Client: How does a small binder cover a site where greasy and aromatic side chains lie beside charged arginines? The target is a bacterial Wadjet protein JetD C-terminal domain-containing protein.

Its sequence is: MVLDRGRDSRGLETVKQAYRRDRWTDQPDRVELWSEKGTIRGTLAPVLHNYGVTFRVMHGYGSATAVHDVATDSLRSEKPLTVFYVGDWDPSGLHMSEIDLPARVARYGGDVSIERVALTLEHVTFGDLPSFSADEKRRDPRHAWYVRHYGRRCWELDALSPVDLRATVEDSIRTRLDLPVWQRAEQAEQAERESLLTILNAWPGISRQAHE

The starting minibinder is: MLTKAEAILAIRLLRQAIRSTTAEIAELRDDDDDDDDDNSSGNAREIRADQRLLRMIRRFLRDVERRMA

A model of the two together, with the target as the first chain:
Amino acid sequence: MVLDRGRDSRGLETVKQAYRRDRWTDQPDRVELWSEKGTIRGTLAPVLHNYGVTFRVMHGYGSATAVHDVATDSLRSEKPLTVFYVGDWDPSGLHMSEIDLPARVARYGGDVSIERVALTLEHVTFGDLPSFSADEKRRDPRHAWYVRHYGRRCWELDALSPVDLRATVEDSIRTRLDLPVWQRAEQAEQAERESLLTILNAWPGISRQAHE
Amino acid sequence: MLTKAEAILAIRLLRQAIRSTTAEIAELRDDDDDDDDDNSSGNAREIRADQRLLRMIRRFLRDVERRMA
Repeated sequence: MVLDRGRDSRGLETVKQAYRRDRWTDQPDRVELWSEKGTIRGTLAPVLHNYGVTFRVMHGYGSATAVHDVATDSLRSEKPLTVFYVGDWDPSGLHMSEIDLPARVARYGGDVSIERVALTLEHVTFGDLPSFSADEKRRDPRHAWYVRHYGRRCWELDALSPVDLRATVEDSIRTRLDLPVWQRAEQAEQAERESLLTILNAWPGISRQAHE
Repeated sequence: MLTKAEAILAIRLLRQAIRSTTAEIAELRDDDDDDDDDNSSGNAREIRADQRLLRMIRRFLRDVERRMA
């Protein structure tokens, strides 16, 4: 039994807090983050929210429409899209980032590049991360391809700490920023957020009419 | 009382809020399709909260637009 007036007051603050400017509009490039592992969204949420970066989960069967739409949007905007890929170092993960997705985006003709940023060769070579045998992935149709190209060791993304994963993703995003332009967009967003709250609080009929 | 200029600004900002909240719902639904139940229940709660937010934003937008007409 919550009063409607209390909900509208909390709703106005929630609207203010939810307001986001598209800060990528004035940037030279667009950036998205893709992964086969949806479970990392929570870990990455602070970074993704802070930079307004779209996160997409790439499935073996569900990606065709999403990849087509992204490539089509890239052509329409005439703005390059850099996709940072985050996933396991194993047969399905590497095939997705190195073979499947690049071939799909190339087929649709967009200016889209796929860049694996975690796990990378550097992570698995110098990162002192625990590994497991590729034999655990022997039922993967890509297992033979993987062993031939990458050897017999696999790594799960979860071997990288949440702090290190967030730092890696943030650093990658920042390589694509025109920082002075970004900072101006941040200032504009804050000013717009405050203006929205001020305007809506000065609109007395909206809140009262909604409750009566 | 809102001026005409303030109302035009509010409409612009409310439409942007709709776009960003709608995009968040779409991202949460894509995550849901292949994830296990633990992620699905958390995303479902956030999707419902965003849907409630969208309804409120759309109501505010409609009221501002009506008064400008």

Consultant: It has to bury the greasy surface without stranding polar groups. Every structure and outcome here is computed, and none is measured in a lab. Replacements are always in the binder, and each mutant is compared with the template, the best design so far.

Client: What does Met1Lys/Leu13Glu/Ile57Leu do?

Consultant: Predicted binding is weaker, so the template stays. Leu13, in the binder's first helix, lies against the target's Tyr19, Glu192 and Leu196, while Ile57 meets target Val15 and Met1 grazes target Ala202. Glutamate would put a charge beside greasy residues and another acid, a plausible cause, but the mutant cannot be placed reliably.

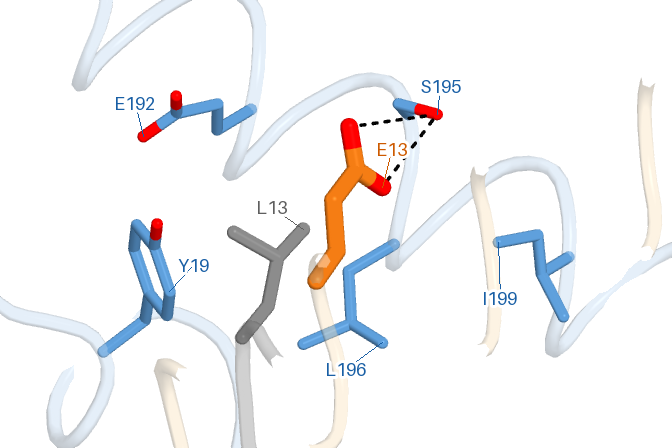
Leu13Glu near target Tyr19, Glu192 and Leu196, with the old side chain gray, the new orange and target residues blue. Throughout, dashed lines are the polar contacts of just the one model drawn; the text counts only contacts that most of the models share.

Client: And Glu6Gln/Glu27Phe?

Consultant: Predicted binding hardly changes, and neither is kept. Either residue at position 6 just brushes target Ile199. Glu27 rests on target Thr54, whereas phenylalanine finds no lasting partner for its ring.

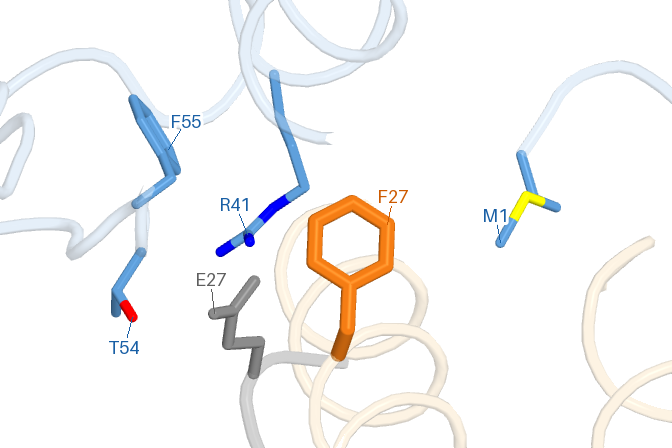
Glu27Phe near target Arg41, Thr54 and Phe55.

Client: What about Gly42Arg/Met56Leu?

Consultant: This pair strengthens predicted binding and becomes the template. In the second helix, position 56 shifts from target Gly11 to Val15, which may suit a branched hydrocarbon. Position 42 makes no steady contact before or after, though replacing glycine could stabilize the helix.

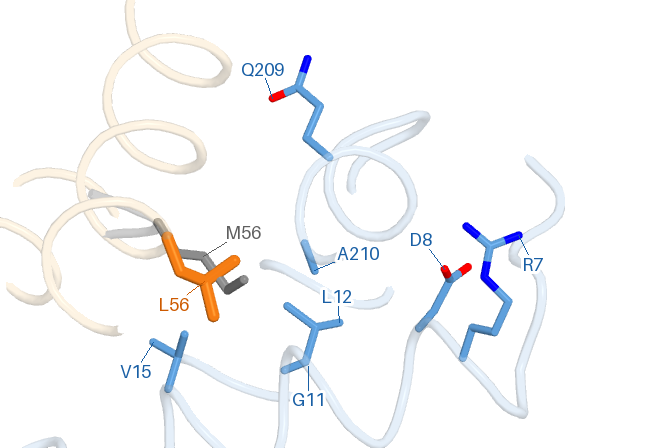
Met56Leu near target Gly11 and Val15.

Client: How does Gln16Tyr/Glu27His/Arg59His fare?

Consultant: Predicted binding is far weaker, and the mutant is dropped. Gln16 lies on target Tyr19 and hydrogen-bonds to the target's Arg20 backbone, Glu27 now pairs with target Arg41, and Arg59 has no regular partner. Losing the amide and the acid could remove both polar links, although no dependable arrangement emerges to show it.

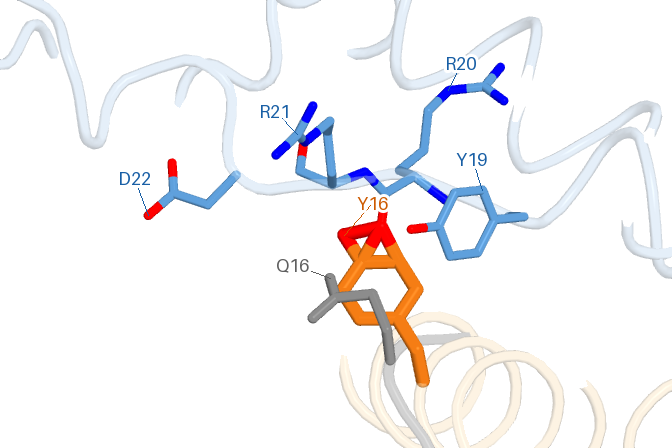
Gln16Tyr near target Tyr19 and Arg20.

Client: What follows from Leu9Ile/Ala10Ser/Ile57Met?

Consultant: Much weaker predicted binding, so the template stands. Leu9 touches target Ile199, Ala10 skims target Leu196 and Ile199, and Ile57 sits on target Val15. Altered shapes or a hydroxyl might fit these greasy surfaces poorly, but the mutant's placement is too uncertain to tell.

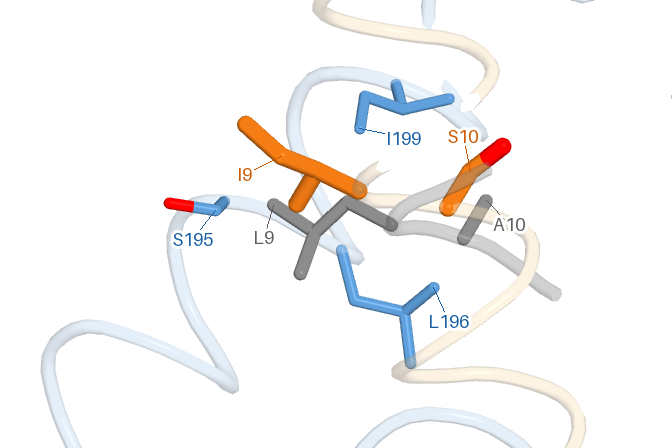
Leu9Ile/Ala10Ser near target Leu196 and Ile199.

Client: And Phe60Tyr alone?

Consultant: Predicted binding is about the same, and phenylalanine stays. Both rings contact the target's Leu12, Val15 and Leu200, though tyrosine loses target Ile206. The hydroxyl brings no evident benefit.

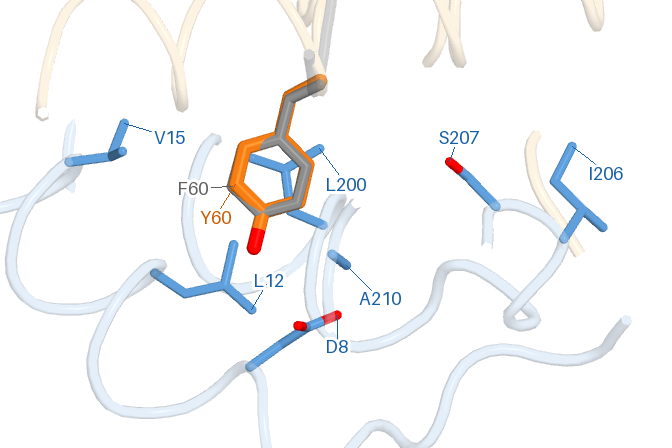
Phe60Tyr near target Leu12, Val15, Leu200 and Ile206.

Client: What does Leu2Phe/Asp36Asn do?

Consultant: It weakens predicted binding and is set aside. Both are loop positions, with Leu2 against target Ile199 and Trp203, and Asp36 against target Thr39. The mutant has no trustworthy docked structure, so either added bulk or lost charge could be responsible.

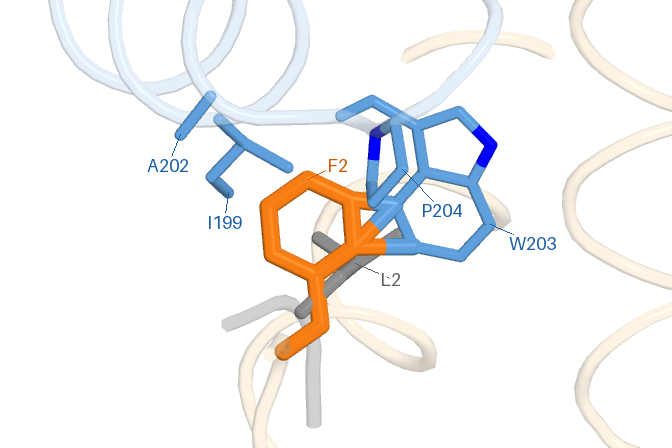
Leu2Phe near target Ile199 and Trp203.

Client: How about Asp63Thr?

Consultant: Predicted binding is stronger, and Thr63 joins the template. This second-helix position trades contact with target Trp203 for target Ile206. The single replacement earns the credit, probably because an uncharged side chain with a methyl group suits this greasy patch better than a carboxylate.

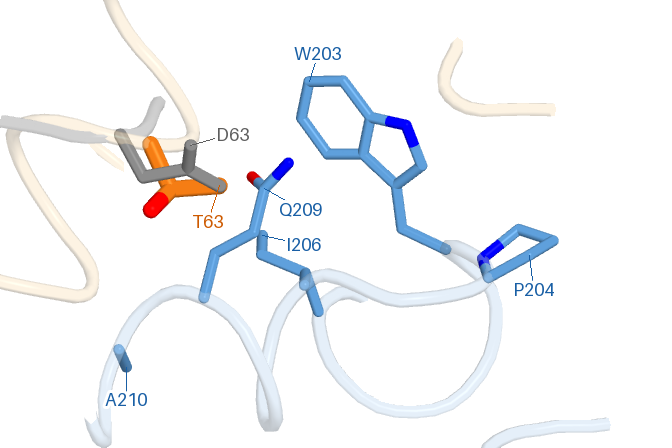
Asp63Thr near target Trp203, Ile206 and Gln209.

Client: And Leu2Tyr?

Consultant: It leaves predicted binding level and is not adopted. Tyrosine keeps target Trp203 but exchanges target Ile199 for Pro204. Contacts appear elsewhere, including a hydrogen bond from Thr63 to target Gln209, without net benefit. An aromatic ring is evidently tolerable at position 2.

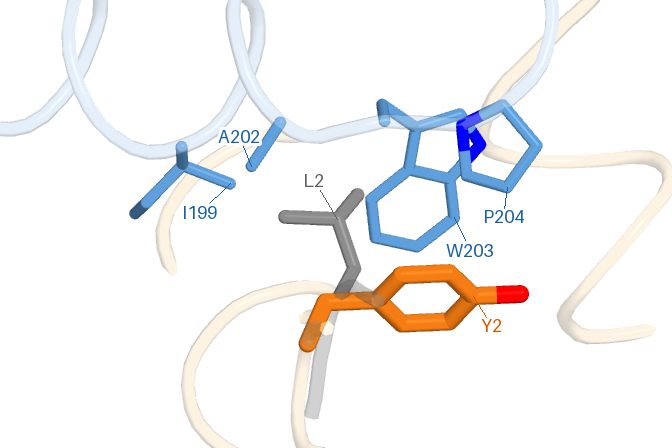
Leu2Tyr near target Ile199, Trp203 and Pro204.

Client: What comes of Leu2Pro/Glu24Asp?

Consultant: Stronger predicted binding, so both carry forward. Proline retains the target's Ile199 and Trp203 and adds its Ala202. In the first helix, Asp24 forms a salt bridge with target Arg20, where Glu24 had no stable partner. A stiffer loop, the new charge pair or both may help.

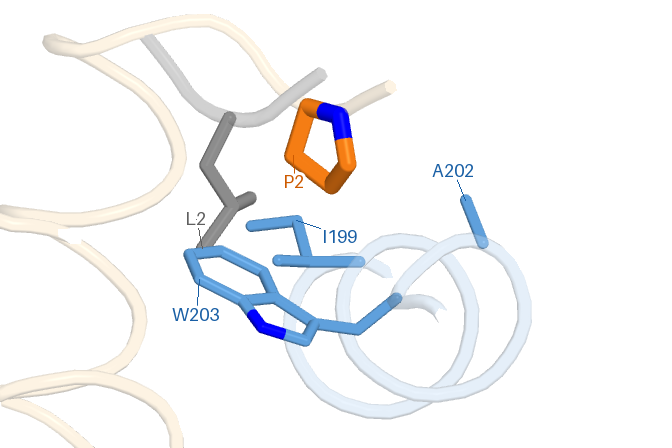
Leu2Pro near target Ile199, Ala202 and Trp203.

Client: What about Ala17Val/Asp31Ser?

Consultant: Predicted binding strengthens, giving a new template. Valine meets target Ala18 and Tyr19 as alanine does, perhaps filling the space better. Ser31 gives up a salt bridge to target Arg41 but still touches it, and adds target Gly38 and Phe55. Binder Glu27 also settles against that arginine and phenylalanine, so closer packing may repay the lost charge pair.

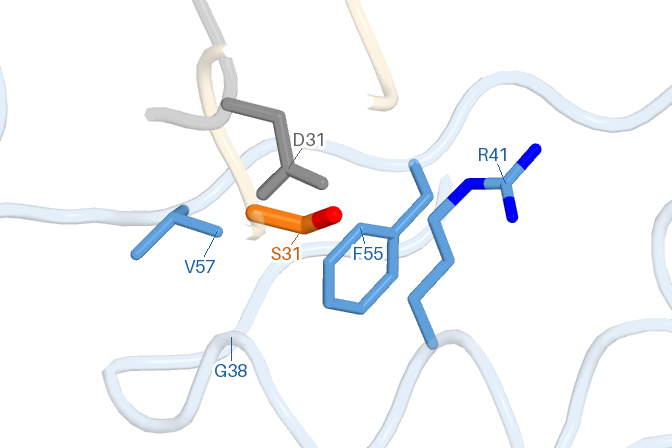
Asp31Ser near target Gly38, Arg41 and Phe55.

Client: How does Leu14Phe/Phe60Leu fare?

Consultant: Binding is predicted to be weaker, and neither is kept. Phe60 spans the target's Leu12, Val15, Leu200, Ile206, Gln209 and Ala210, of which leucine reaches only Ile206 and Ala210. Phe14 keeps target Leu196 and Leu200 and adds Val15, but a ring there apparently cannot replace the one at 60.

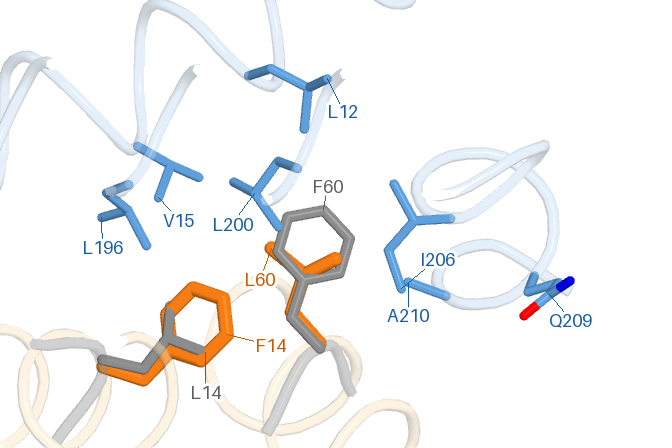
Leu14Phe/Phe60Leu near target Val15, Leu196, Leu200 and Ile206.

Client: And Asn39Gln/Leu56Thr?

Consultant: There is no real change in predicted binding, or any in the template. Gln39 keeps target Thr39 and adds a hydrogen bond to the target's Gly38 backbone. Position 56 goes from resting on target Gly11 to grazing target Val15. These effects may cancel, or both may be small.

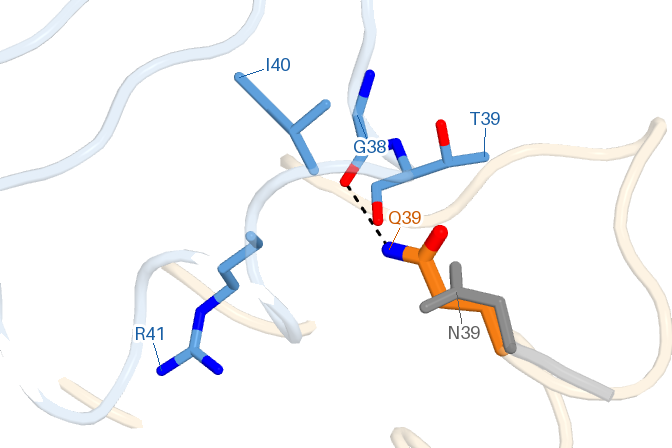
Asn39Gln near target Gly38 and Thr39.

Client: What does Asp34Ala/Val64Ile/Arg67Gly do?

Consultant: Predicted binding is stronger, and all three enter the template. Ile64 keeps valine's contact with target Trp203 and also reaches target Ile206. Gly67 largely loses arginine's contact with that tryptophan, and loop position 34 has no steady partner either way. Extra hydrocarbon at 64 is a reasonable explanation, but no mutant isolates it.

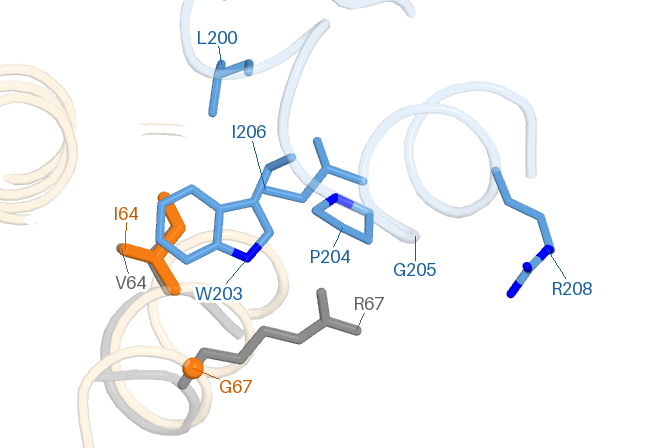
Val64Ile/Arg67Gly near target Trp203 and Ile206.

Client: How about Leu13Val/Leu14Met/Asp36Met?

Consultant: Predicted binding weakens sharply, so the template holds. The shorter Val13 keeps target Tyr19 and Leu196 but loses Glu192. Met14 preserves contact with target Leu196 and Leu200, while Met36 lets go of target Thr39. The binder also loses Gln16's hydrogen bond and Asp24's salt bridge, by now with target Arg41, suggesting that the disturbance spreads along the first helix.

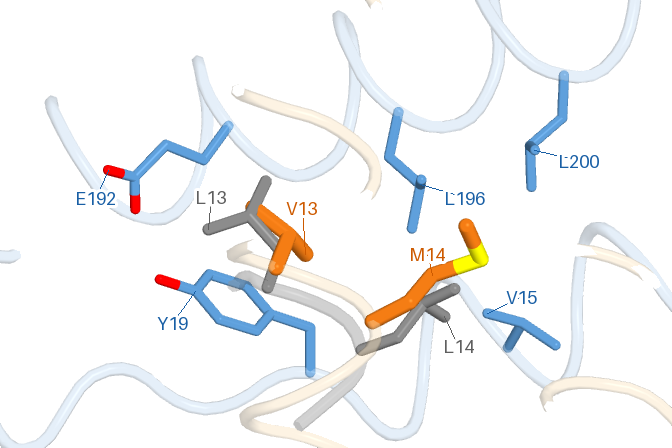
Leu13Val/Leu14Met near target Tyr19, Glu192, Leu196 and Leu200.

Client: And Arg52Met/Leu56Val?

Consultant: Predicted binding is essentially unchanged, and neither is retained. Position 52 has no persistent contact in either form. Leu56 only skims the target by now, and valine just brushes target Val15, so there seems little to lose.

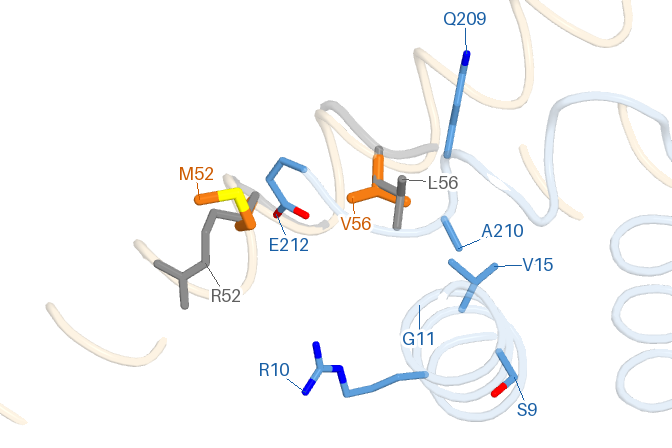
Arg52Met/Leu56Val near target Gly11 and Val15.

Client: Which design is best overall?

Consultant: The one carrying Leu2Pro/Ala17Val/Glu24Asp/Asp31Ser/Asp34Ala/Gly42Arg/Met56Leu/Asp63Thr/Val64Ile/Arg67Gly. Its predicted binding is far stronger than the starting design's, and its interface is modelled with confidence.

Its sequence is: MPTKAEAILAIRLLRQVIRSTTADIAELRDSDDADDDDNSSRNAREIRADQRLLRLIRRFLRTIERGMA

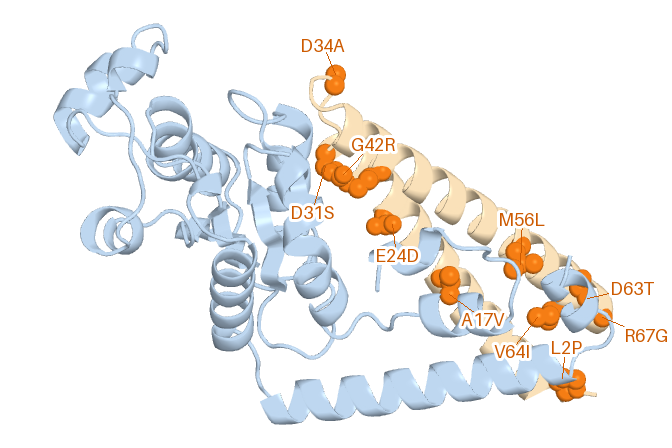
The whole final complex, with the target pale blue, the binder pale orange and side chains that differ from the start as orange spheres.

Client: So what does this target want from a binder?

Consultant: The predictions favor a hydrophobic core. Binder Leu13, Leu14 and Val17 cover the target's Ala18, Tyr19, Leu196 and Leu200, while Ile57 and an aromatic ring at 60 meet target Val15. Around target Trp203 and Ile206, they favor Pro2, Ile64 and uncharged Thr63, the only gain traced to a single replacement. At the polar edge, they favor Gln16's amide for the target's Arg20 backbone, with acids at 24 and 27 and a small serine at 31 near target Arg41.

They argue against a charged or shorter residue at 13, losing the ring at 60, replacing Gln16 and Glu27 together, and disturbing positions 9, 10 and 57 together. Each of those warnings comes from combined replacements, so individual blame remains uncertain.